# Redesigning a Nanobody Against a T9SS Type A Sorting Domain, One Substitution at a Time

Our target is the T9SS type A sorting domain-containing protein from *Phaeodactylibacter* sp.

Target sequence: RHLTVAWAGAVPTGTGHFTLSNMQGQAVWSVTKPSAPEVPLQLPELLPGVYALRVEVEGQIWVERVVIK

Starting nanobody, numbered sequentially along the chain: QVQLQESGGGLVQAGGSLRLSCAASGRTSSINMMGWFRKAPGKEREFVAAITTRTGRTYYADSVKGRFAFSRDNAKNTVYLQMNSLKPEDTAVYYCVAHTSNMAIINDDDSYDYWGQGTQVTVSS

A model of the two together, with the target as the first chain:
């Protein structure tokens, strides 16, 4: 599954840290990529379920739910 | 609270064009991104297109690039999707979506806070 992360306004400056966690809070995947208006992410094969994508750039944090079917 | 109302759907022959509209009402100043998803029978909802409402950056699914184009009327809080060179595979219910956070996973339907009721687009061969 691939996801595209985008910022609606100002793109945060610096390196982005992307962490996918399961419902138990365990990180199952992570990647580091430079910040850009649009950041493509290629996820590994994952069990069906609900995950949280945490994005951190220079101390700012965003979290979004990801549903794998 | 944001409400989204789609219009412009209908029946069109392959190769034809339609323009979808989505009007936002309510707390529209909180919207940072708007877009379209579509649902065809027997398929999961799929991302079509999105636009950042303040900066005007547009994103398109590969299946519609070059055929579909966004525009926006800032004064009316309305976005438009011009759909050209339509194919039978474009047949679906099209849903307008909106997101209020500065960040989105633009191709993931779970990322969007608000959904319209949908408008049917049918492309005959």
């Amino acid at each position: 599954r691939h996801l595209t992360v985008a910022w609606a306004g100002a793109v945060p400056t610096g390196t982005g840290h992307f962490t996918l966690s399961n419902m138990q809070g365990q990180a199952v995947w992570s990647v580091t990529k430079p910040s850009a208006p649009e950041v493509p992410l290629q996820l590994p094969e994952l069990l069906p379920g609900v995950y949280a994508l945490r994005v951190e750039v220079e101390g700012q944090i965003w979290v979004e739910r990801v549903v794998i079917k | 609270q944001v409400q989204l109302q789609e219009s412009g759907g209908g029946l069109v022959q392959a190769g034809g064009s339609l323009r979808l509209s989505c009007a936002a009402s309510g707390r529209t100043s909180s919207i940072n991104m708007m877009g379209w998803f579509r649902k065809a029978p027997g398929k999961e909802r799929e991302f079509v297109a999105a636009i950042t409402t303040r900066t005007g950056r547009t994103y398109y699914a590969d299946s519609v690039k070059g055929r579909f184009a966004f525009s926006r009327d800032n004064a009316k809080n309305t976005v438009y999707l011009q759909m050209n060179s339509l194919k039978p595979e474009d047949t679906a219910v099209y849903y307008c979506v909106a997101h209020t956070s500065n960040m989105a996973i633009i191709n993931d339907d779970d990322s969007y806070d608000y959904w319209g009721q949908g408008t049917q687009v049918t492309v005959s061969s």

Nobody has measured binding here: every structure and every outcome is computed by a structure prediction model.

## Asp108→Asn

Incorporating Asp108→Asn, in CDR3, is predicted to boost affinity. Asp108 forms a salt bridge with the target's Arg1. Asn108 gives that up, and its side chain hydrogen-bonds to the backbone of the target's Arg65 instead. Nearby, the binder's Asp110 gains a hydrogen bond to the backbone of the target's Val67. A plausible reading is that a neutral amide suits this stretch of exposed backbone better than a charge does. Asn108 joins the current lead.

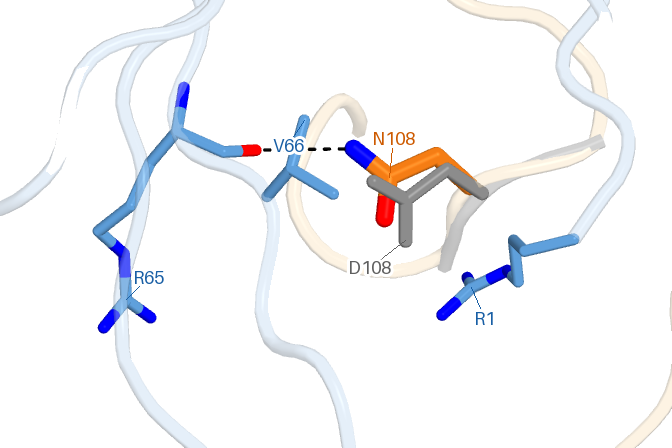
Close-up of Asp108→Asn near the target's Arg1, Arg65 and Val66, with the old side chain gray, the new one orange and the target's residues blue. Here and below, any dashes link polar atoms that lie close in one sampled model; the text follows the consensus of the predictions, so the two can differ.

## Asp110→Gly

The Asp110→Gly variant's predicted binding to the target outperforms the current lead. This is a curious one, because Asp110, in CDR3, looks busy: it packs against the target's Arg65 and Val67, forms a salt bridge with Arg65 and hydrogen-bonds to the backbone of Val67. Gly110 keeps only a hydrogen bond from its own backbone to Arg65. Elsewhere, the binder's Arg45 gains a backbone hydrogen bond to the target's Lys69, despite the like charges, and Asn108 now packs against Val66. Perhaps a small, flexible residue lets the loop settle, but the contacts alone don't settle the matter. Gly110 is carried forward.

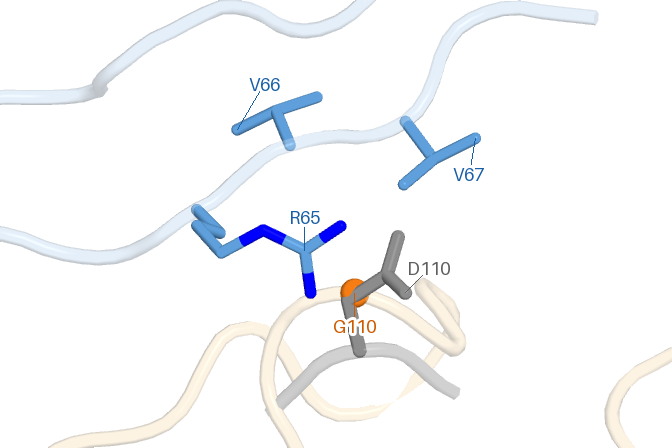
Close-up of Asp110→Gly near the target's Arg65, Val66 and Val67.

## Ser111→Ile

If Ser111→Ile is made, near the end of CDR3, the binder is predicted to bind the target far worse. Ser111 hydrogen-bonds to the target's Glu64; Ile111 only grazes Arg65. The binder's Ser101 picks up a hydrogen bond to Glu64, but Glu44 and Arg45 lose their contacts with the target's Lys69, and Ile105 no longer packs against Glu64. An aliphatic side chain can't hydrogen-bond to an acid, which is probably part of the problem. Ser111 stays.

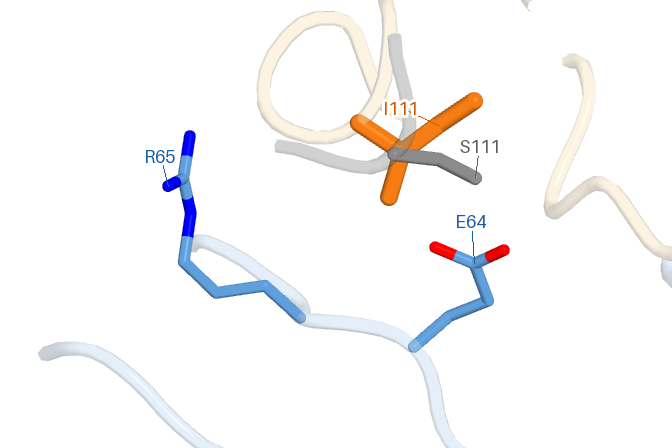
Close-up of Ser111→Ile near the target's Glu64 and Arg65.

## Thr52→Val

What happens to predicted binding with Thr52→Val, in CDR2, is that it stays about where it was. Thr52 packs against the target's Ala8, and so does Val52. Around it, contacts are traded: Tyr59 gains a hydrogen bond to the target's Glu38, while Thr55 and Arg57 lose theirs to the backbones of Ala8 and Trp7. The two side chains are close in size, so a near tie seems reasonable. The current lead keeps Thr52.

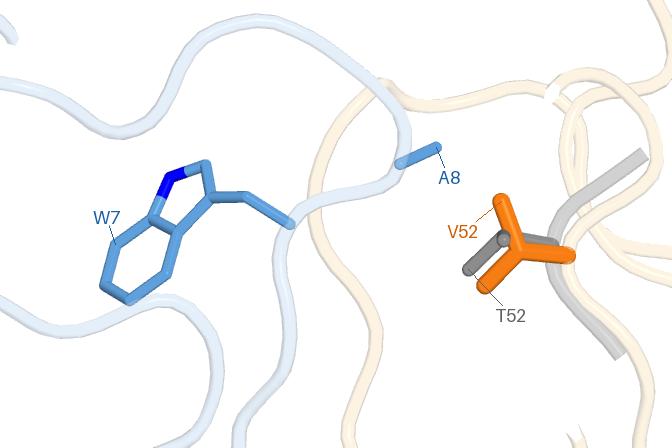
Close-up of Thr52→Val near the target's Trp7 and Ala8.

## Asp109→Ile

Incorporating Asp109→Ile, in CDR3, is not expected to alter affinity noticeably. Asp109 forms a salt bridge with the target's Lys69. Ile109 can't, but it packs against Val67 instead. Our inference is that a hydrophobic contact roughly pays for the lost charge pair: this edge of the target offers both a lysine and a valine. With no clear gain, Asp109 remains in the lead.

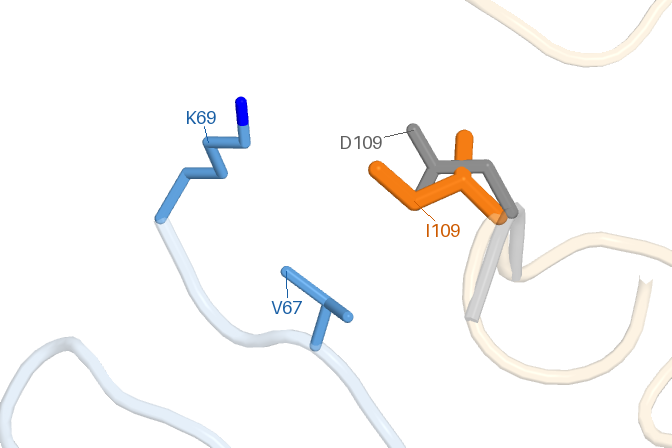
Close-up of Asp109→Ile near the target's Val67 and Lys69.

## Asn108→His

The Asn108→His variant's predicted binding to the target underperforms the current lead. Asn108 now packs against the target's Leu3 and Val66, and its side chain hydrogen-bonds to the backbone of Val67. His108 keeps that hydrogen bond and packs against Val66 and Val67, but leaves Leu3. Meanwhile the binder's Glu44, Arg45 and Asp109 all lose contacts with the target's Lys69. The bulkier ring may be disturbing its neighbors. Asn108 is retained.

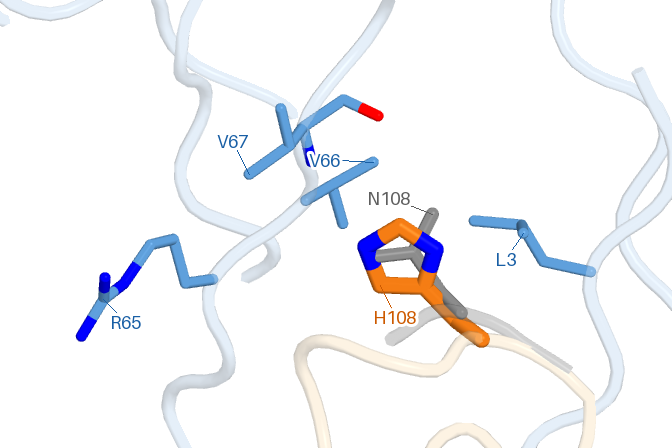
Close-up of Asn108→His near the target's Leu3, Arg65, Val66 and Val67.

## Gly110→Glu

If Gly110→Glu is made, the binder is predicted to bind the target worse. Glu110 does form a salt bridge with the target's Arg65, and packs against Arg65 and Val67. In exchange, Gly110's backbone hydrogen bond to Arg65 goes, Arg45 loses its backbone hydrogen bond to Lys69, and Asn108 swaps the backbone of Val67 for that of Arg65. As with the earlier aspartate, an acid here finds its partner and still ranks below glycine, perhaps because the larger side chain crowds the loop. Gly110 holds its place.

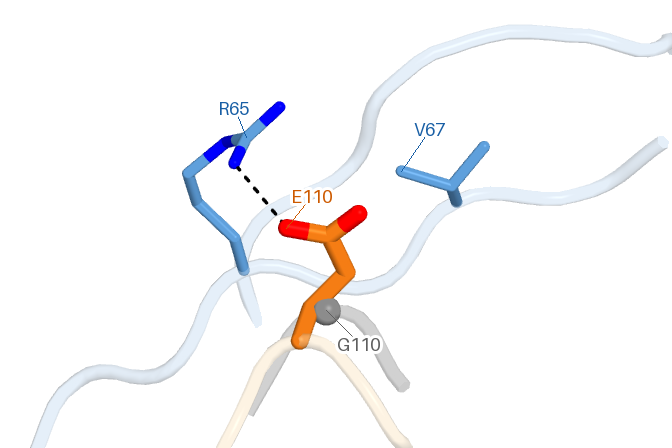
Close-up of Gly110→Glu near the target's Arg65 and Val67.

## Ile105→Gln, Gly110→His and Ser111→Asn

What happens to predicted binding with Ile105→Gln, Gly110→His and Ser111→Asn together is that it goes down, and by a lot. Ile105 packs against the target's Leu3, Leu53 and Glu64; Gln105 keeps only Leu3, adding a hydrogen bond to the backbone of Arg65. His110 packs against Val67, and Asn111 hardly meets Glu64, where Ser111 has a hydrogen bond. Putting a polar side chain among hydrophobic neighbors is a likely cost, but the three effects can't be separated. None is kept.

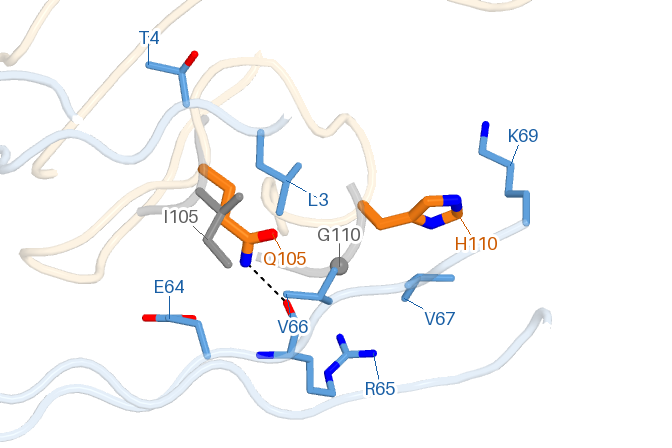
Close-up of Ile105→Gln and Gly110→His near the target's Leu3, Thr4, Glu64, Arg65, Val66, Val67 and Lys69.

## Tyr59→Thr, Ile106→Pro and Asp109→Asn

Incorporating Tyr59→Thr, Ile106→Pro and Asp109→Asn is predicted to reduce affinity severely. In CDR2, Tyr59 packs against the target's Ala6 and Glu38, and the smaller Thr59 scarcely reaches Glu38. In CDR3, Ile106 pairs backbone to backbone with the target's Thr4, and Pro106 loses that pairing. Asn109 also loses the salt bridge with Lys69. Proline has no backbone N–H, so it is a natural suspect, though this design can't isolate it. The lead is unchanged.

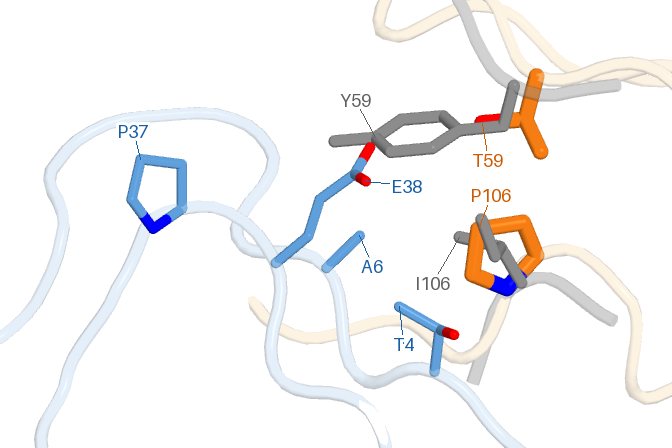
Close-up of Ile106→Pro and Tyr59→Thr near the target's Thr4, Ala6, Pro37 and Glu38.

## Ile105→Tyr, Asn108→Arg and Ser111→Tyr

The predicted binding of the variant with Ile105→Tyr, Asn108→Arg and Ser111→Tyr falls far below the current lead. All three sit in CDR3, and all three new side chains are larger. The model can't place any of them reliably against the target, so we have no new contacts to interpret. What is at stake is clear enough: Ile105's hydrophobic packing, Asn108's hydrogen bond to the backbone of Val67, and Ser111's to Glu64. Too much bulk is a fair guess, no more. All three substitutions are dropped.

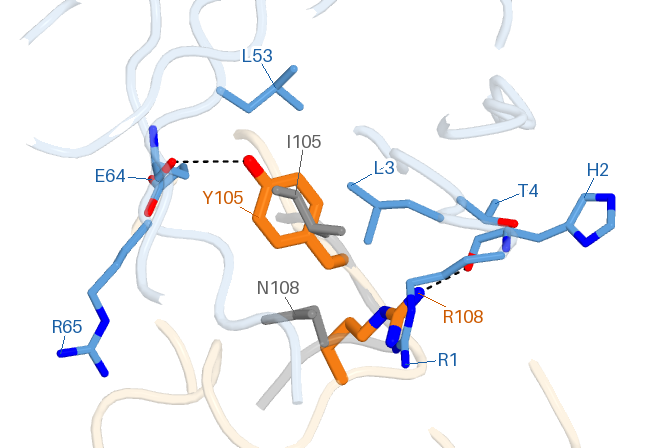
Close-up of Ile105→Tyr and Asn108→Arg near the target's Arg1, His2, Leu3, Thr4, Leu53, Glu64 and Arg65.

## Thr52→Leu

If Thr52→Leu is made, the binder is predicted to bind the target about equally well. Leu52 packs against the target's Ala8, just as Thr52 does. Arg57 gains a salt bridge with Glu38 and Tyr59 a hydrogen bond to it, while Thr55 and Arg57 lose their hydrogen bonds to the backbones of Ala8 and Trp7. Ala8 is small and seems undemanding about which modest side chain rests on it. Thr52 stays in the lead.

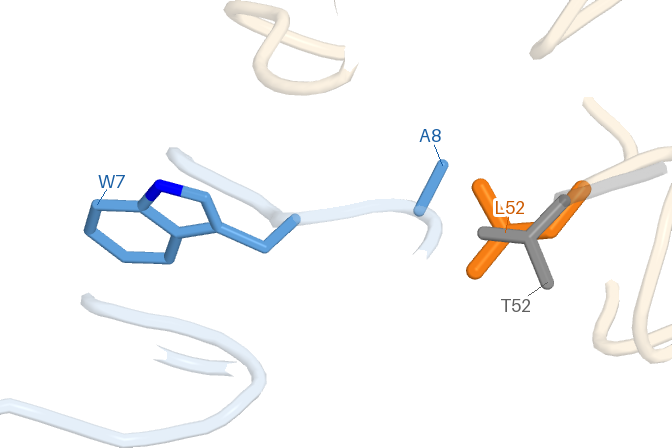
Close-up of Thr52→Leu near the target's Trp7 and Ala8.

## Arg57→Phe, Asp109→Leu and Ser111→Ala

What happens to predicted binding with Arg57→Phe, Asp109→Leu and Ser111→Ala is that it drops sharply. Arg57, in CDR2, hydrogen-bonds to the backbone of the target's Trp7; Phe57 finds no lasting contact. Leu109 trades the salt bridge with Lys69 for packing against Val67, much as isoleucine did there at little cost. Ala111 can't make Ser111's hydrogen bond to Glu64. Suspicion therefore leans toward positions 57 and 111, but nothing here separates them. The lead stands.

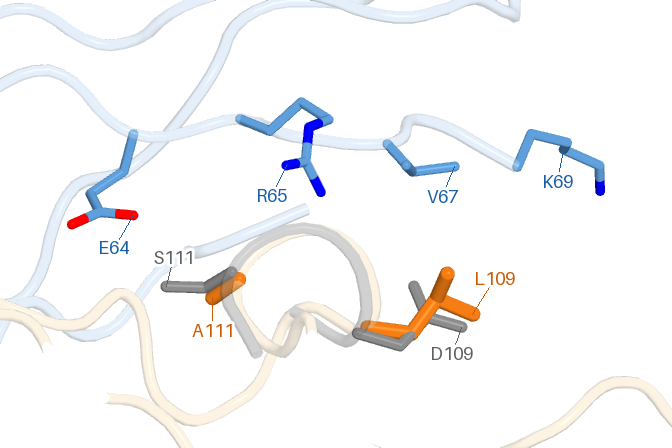
Close-up of Ser111→Ala and Asp109→Leu near the target's Glu64, Arg65, Val67 and Lys69.

## Ile105→Val, Ile106→Val and Asp109→Glu

Incorporating Ile105→Val, Ile106→Val and Asp109→Glu, all in CDR3, is predicted to boost affinity. Val105 still packs against the target's Leu3 and Glu64, though it loses Leu53. Val106 keeps both its packing and its backbone pairing with Thr4. Glu109 keeps the salt bridge with Lys69 and adds packing against Val67, plausibly because its side chain is longer. That is the only contact gained, but the three arrive together, so none can claim the credit. All three enter the current lead.

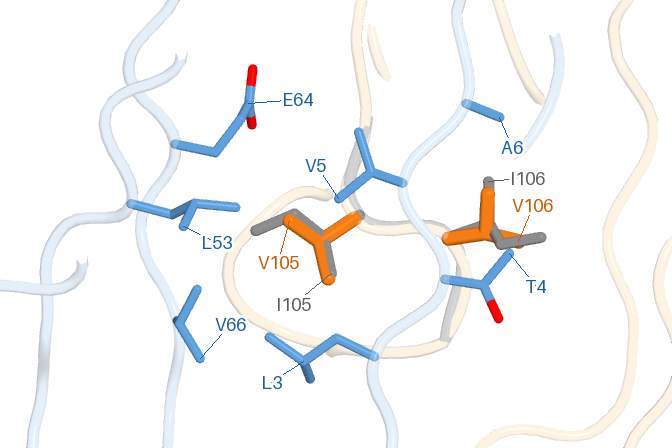
Close-up of Ile105→Val and Ile106→Val near the target's Leu3, Thr4, Val5, Ala6, Leu53, Glu64 and Val66.

## Asn107→Val

The Asn107→Val variant's predicted binding to the target underperforms the current lead by a wide margin. Asn107, in CDR3, hydrogen-bonds through its side chain to the backbones of the target's His2 and Thr4, and packs against Leu3. Val107 keeps no steady contact with the target. New hydrogen bonds from Tyr59 to Glu38 and from Ser101 to Glu64 don't make up for it. Valine's side chain can't hydrogen-bond, which probably explains much of the loss. Asn107 remains.

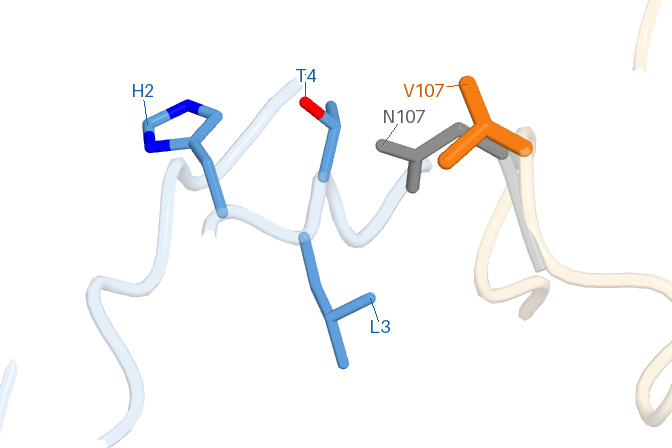
Close-up of Asn107→Val near the target's His2, Leu3 and Thr4.

## Ala104→Gly

If Ala104→Gly is made, in CDR3, the binder is predicted to bind the target about equally well. Ala104 pairs backbone to backbone with the target's Ala6, and Gly104 does the same. Met33 gains packing against Ala6, and Tyr59 a hydrogen bond to Glu38. Since the contact belongs to the backbone, losing a methyl group may simply matter little. Ala104 stays in the lead.

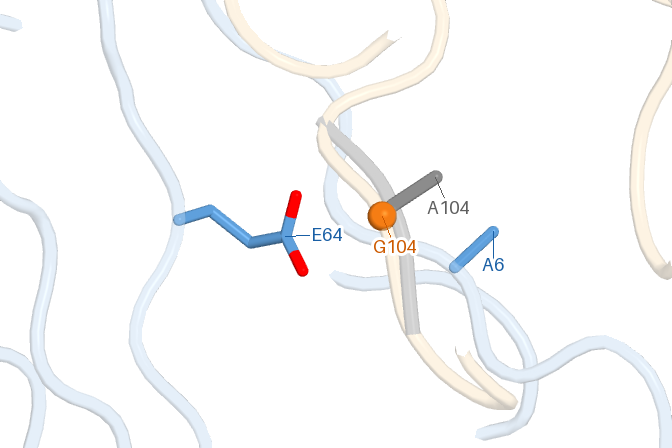
Close-up of Ala104→Gly near the target's Ala6 and Glu64.

## Val105→Ile, Asn108→Lys and Gly110→Ala

What happens to predicted binding with Val105→Ile, Asn108→Lys and Gly110→Ala is that it falls a long way. Ile105 recovers packing against the target's Leu53. Lys108, however, loses the hydrogen bond to the backbone of Val67 and sits near Arg1, while Ala110 packs against Arg65. Two positive charges close together repel, which may contribute, but the design doesn't isolate it. The lead keeps Val105, Asn108 and Gly110.

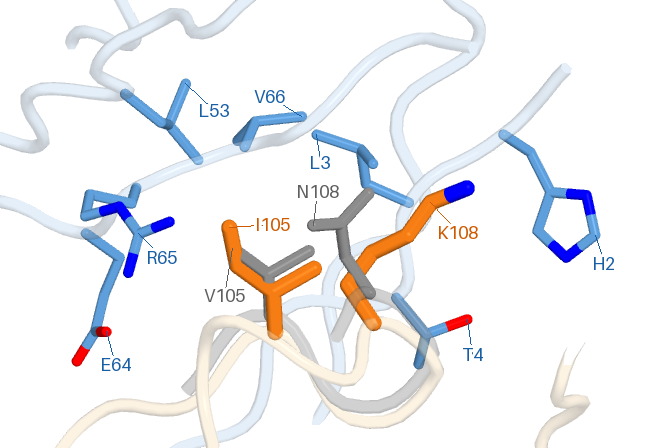
Close-up of Val105→Ile and Asn108→Lys near the target's His2, Leu3, Thr4, Leu53, Glu64, Arg65 and Val66.

## Val106→Tyr

Incorporating Val106→Tyr is predicted to reduce affinity. On contacts alone we might expect otherwise: Tyr106 keeps the backbone pairing and packing with the target's Thr4, then adds packing against Ala6 and a hydrogen bond to Glu38. The contacts don't explain the result. The cost of fitting a large aromatic ring may outweigh what it touches, but that is conjecture. Val106 is kept.

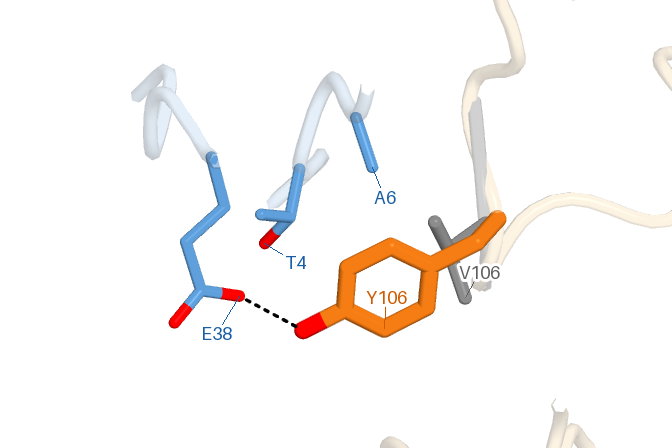
Close-up of Val106→Tyr near the target's Thr4, Ala6 and Glu38.

## Met103→Phe, Asn108→Ser and Glu109→Asp

The predicted binding of the variant with Met103→Phe, Asn108→Ser and Glu109→Asp underperforms the current lead. Phe103 holds all of Met103's contacts, with the target's Val5, Trp7, Val55, Trp62 and Glu64, and adds Phe18. Ser108 keeps the hydrogen bond to the backbone of Val67 but loses packing against Val66 and Val67. Asp109 keeps the salt bridge with Lys69 but not the packing against Val67. The two shorter side chains may be the cost, though the roles stay tangled. The lead is unchanged.

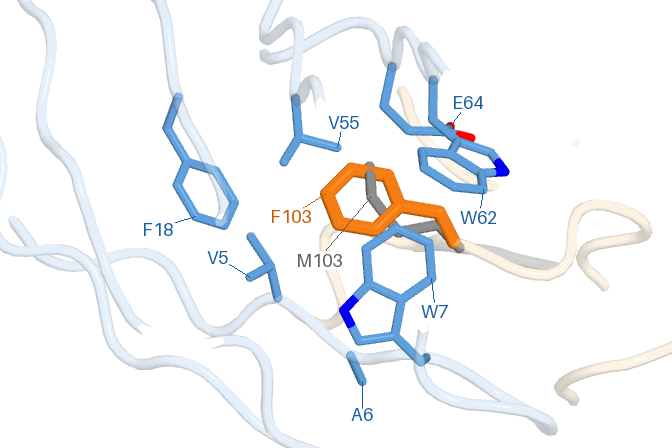
Close-up of Met103→Phe near the target's Val5, Ala6, Trp7, Phe18, Val55, Trp62 and Glu64.

## Thr55→Val, Ala104→Phe and Glu109→Leu

If Thr55→Val, Ala104→Phe and Glu109→Leu are made, the binder is predicted to bind the target worse. Val55, in CDR2, touches the target's Ala8 as lightly as Thr55 does. Phe104 keeps the backbone pairing with Ala6 and packs against Ala6, Trp7 and Ala8. Leu109 still packs against Val67 but can't form the salt bridge with Lys69, and Val105 loses its packing against Glu64. Losing a charge pair is one plausible cost among three changes. None is adopted.

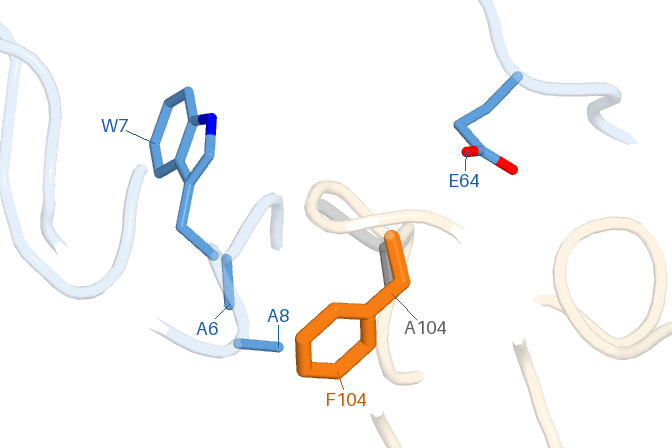
Close-up of Ala104→Phe near the target's Ala6, Trp7, Ala8 and Glu64.

## The best design

The overall best carries Ile105→Val, Ile106→Val, Asp108→Asn, Asp109→Glu and Asp110→Gly, and is predicted to bind far better than the starting nanobody.

Best design: QVQLQESGGGLVQAGGSLRLSCAASGRTSSINMMGWFRKAPGKEREFVAAITTRTGRTYYADSVKGRFAFSRDNAKNTVYLQMNSLKPEDTAVYYCVAHTSNMAVVNNEGSYDYWGQGTQVTVSS

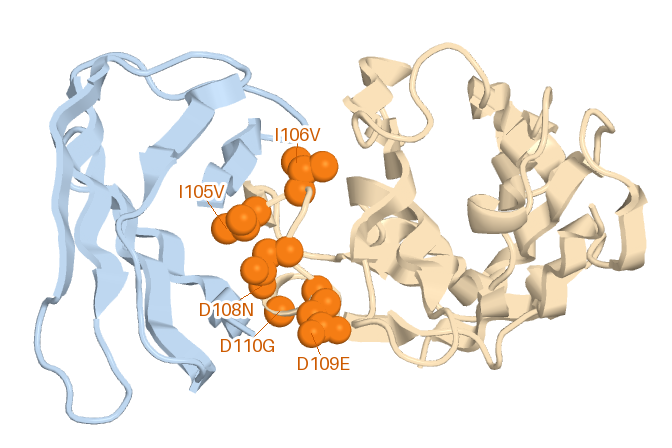
The whole final complex, with the target pale blue, the binder pale orange and the side chains that differ from the start shown as orange spheres.

## What this target wants from a binder

The predictions favor a CDR3 that runs along the target's strands. Binder residues 102, 104 and 106 pair backbone to backbone with the target's Ala8, Ala6 and Thr4. Position 104 tolerates glycine; position 106 suits a compact aliphatic, with tyrosine ranking worse and proline appearing only in a poor combination.

Met103 covers the target's hydrophobic patch around Trp7 and Trp62, and valine at 105 rests on Leu3. Asparagine is favored at 107 and 108, where its side chain reaches target backbone. Valine at 107 is very costly, and at 108 both aspartate and histidine rank lower.

Glutamate at 109 can pair with Lys69 and pack against Val67, though its own benefit was never isolated, and isoleucine roughly tied with aspartate there. Glycine is favored at 110 over either acid, even though both acids reach Arg65. Serine at 111 answers Glu64, and isoleucine there is very costly. In CDR2, position 52 is forgiving.

What to avoid, then, is bulk or charge added to the 108–110 turn for the sake of one more contact, and greasy side chains where the target offers hydrogen bonds. A longer contact list doesn't guarantee a better prediction.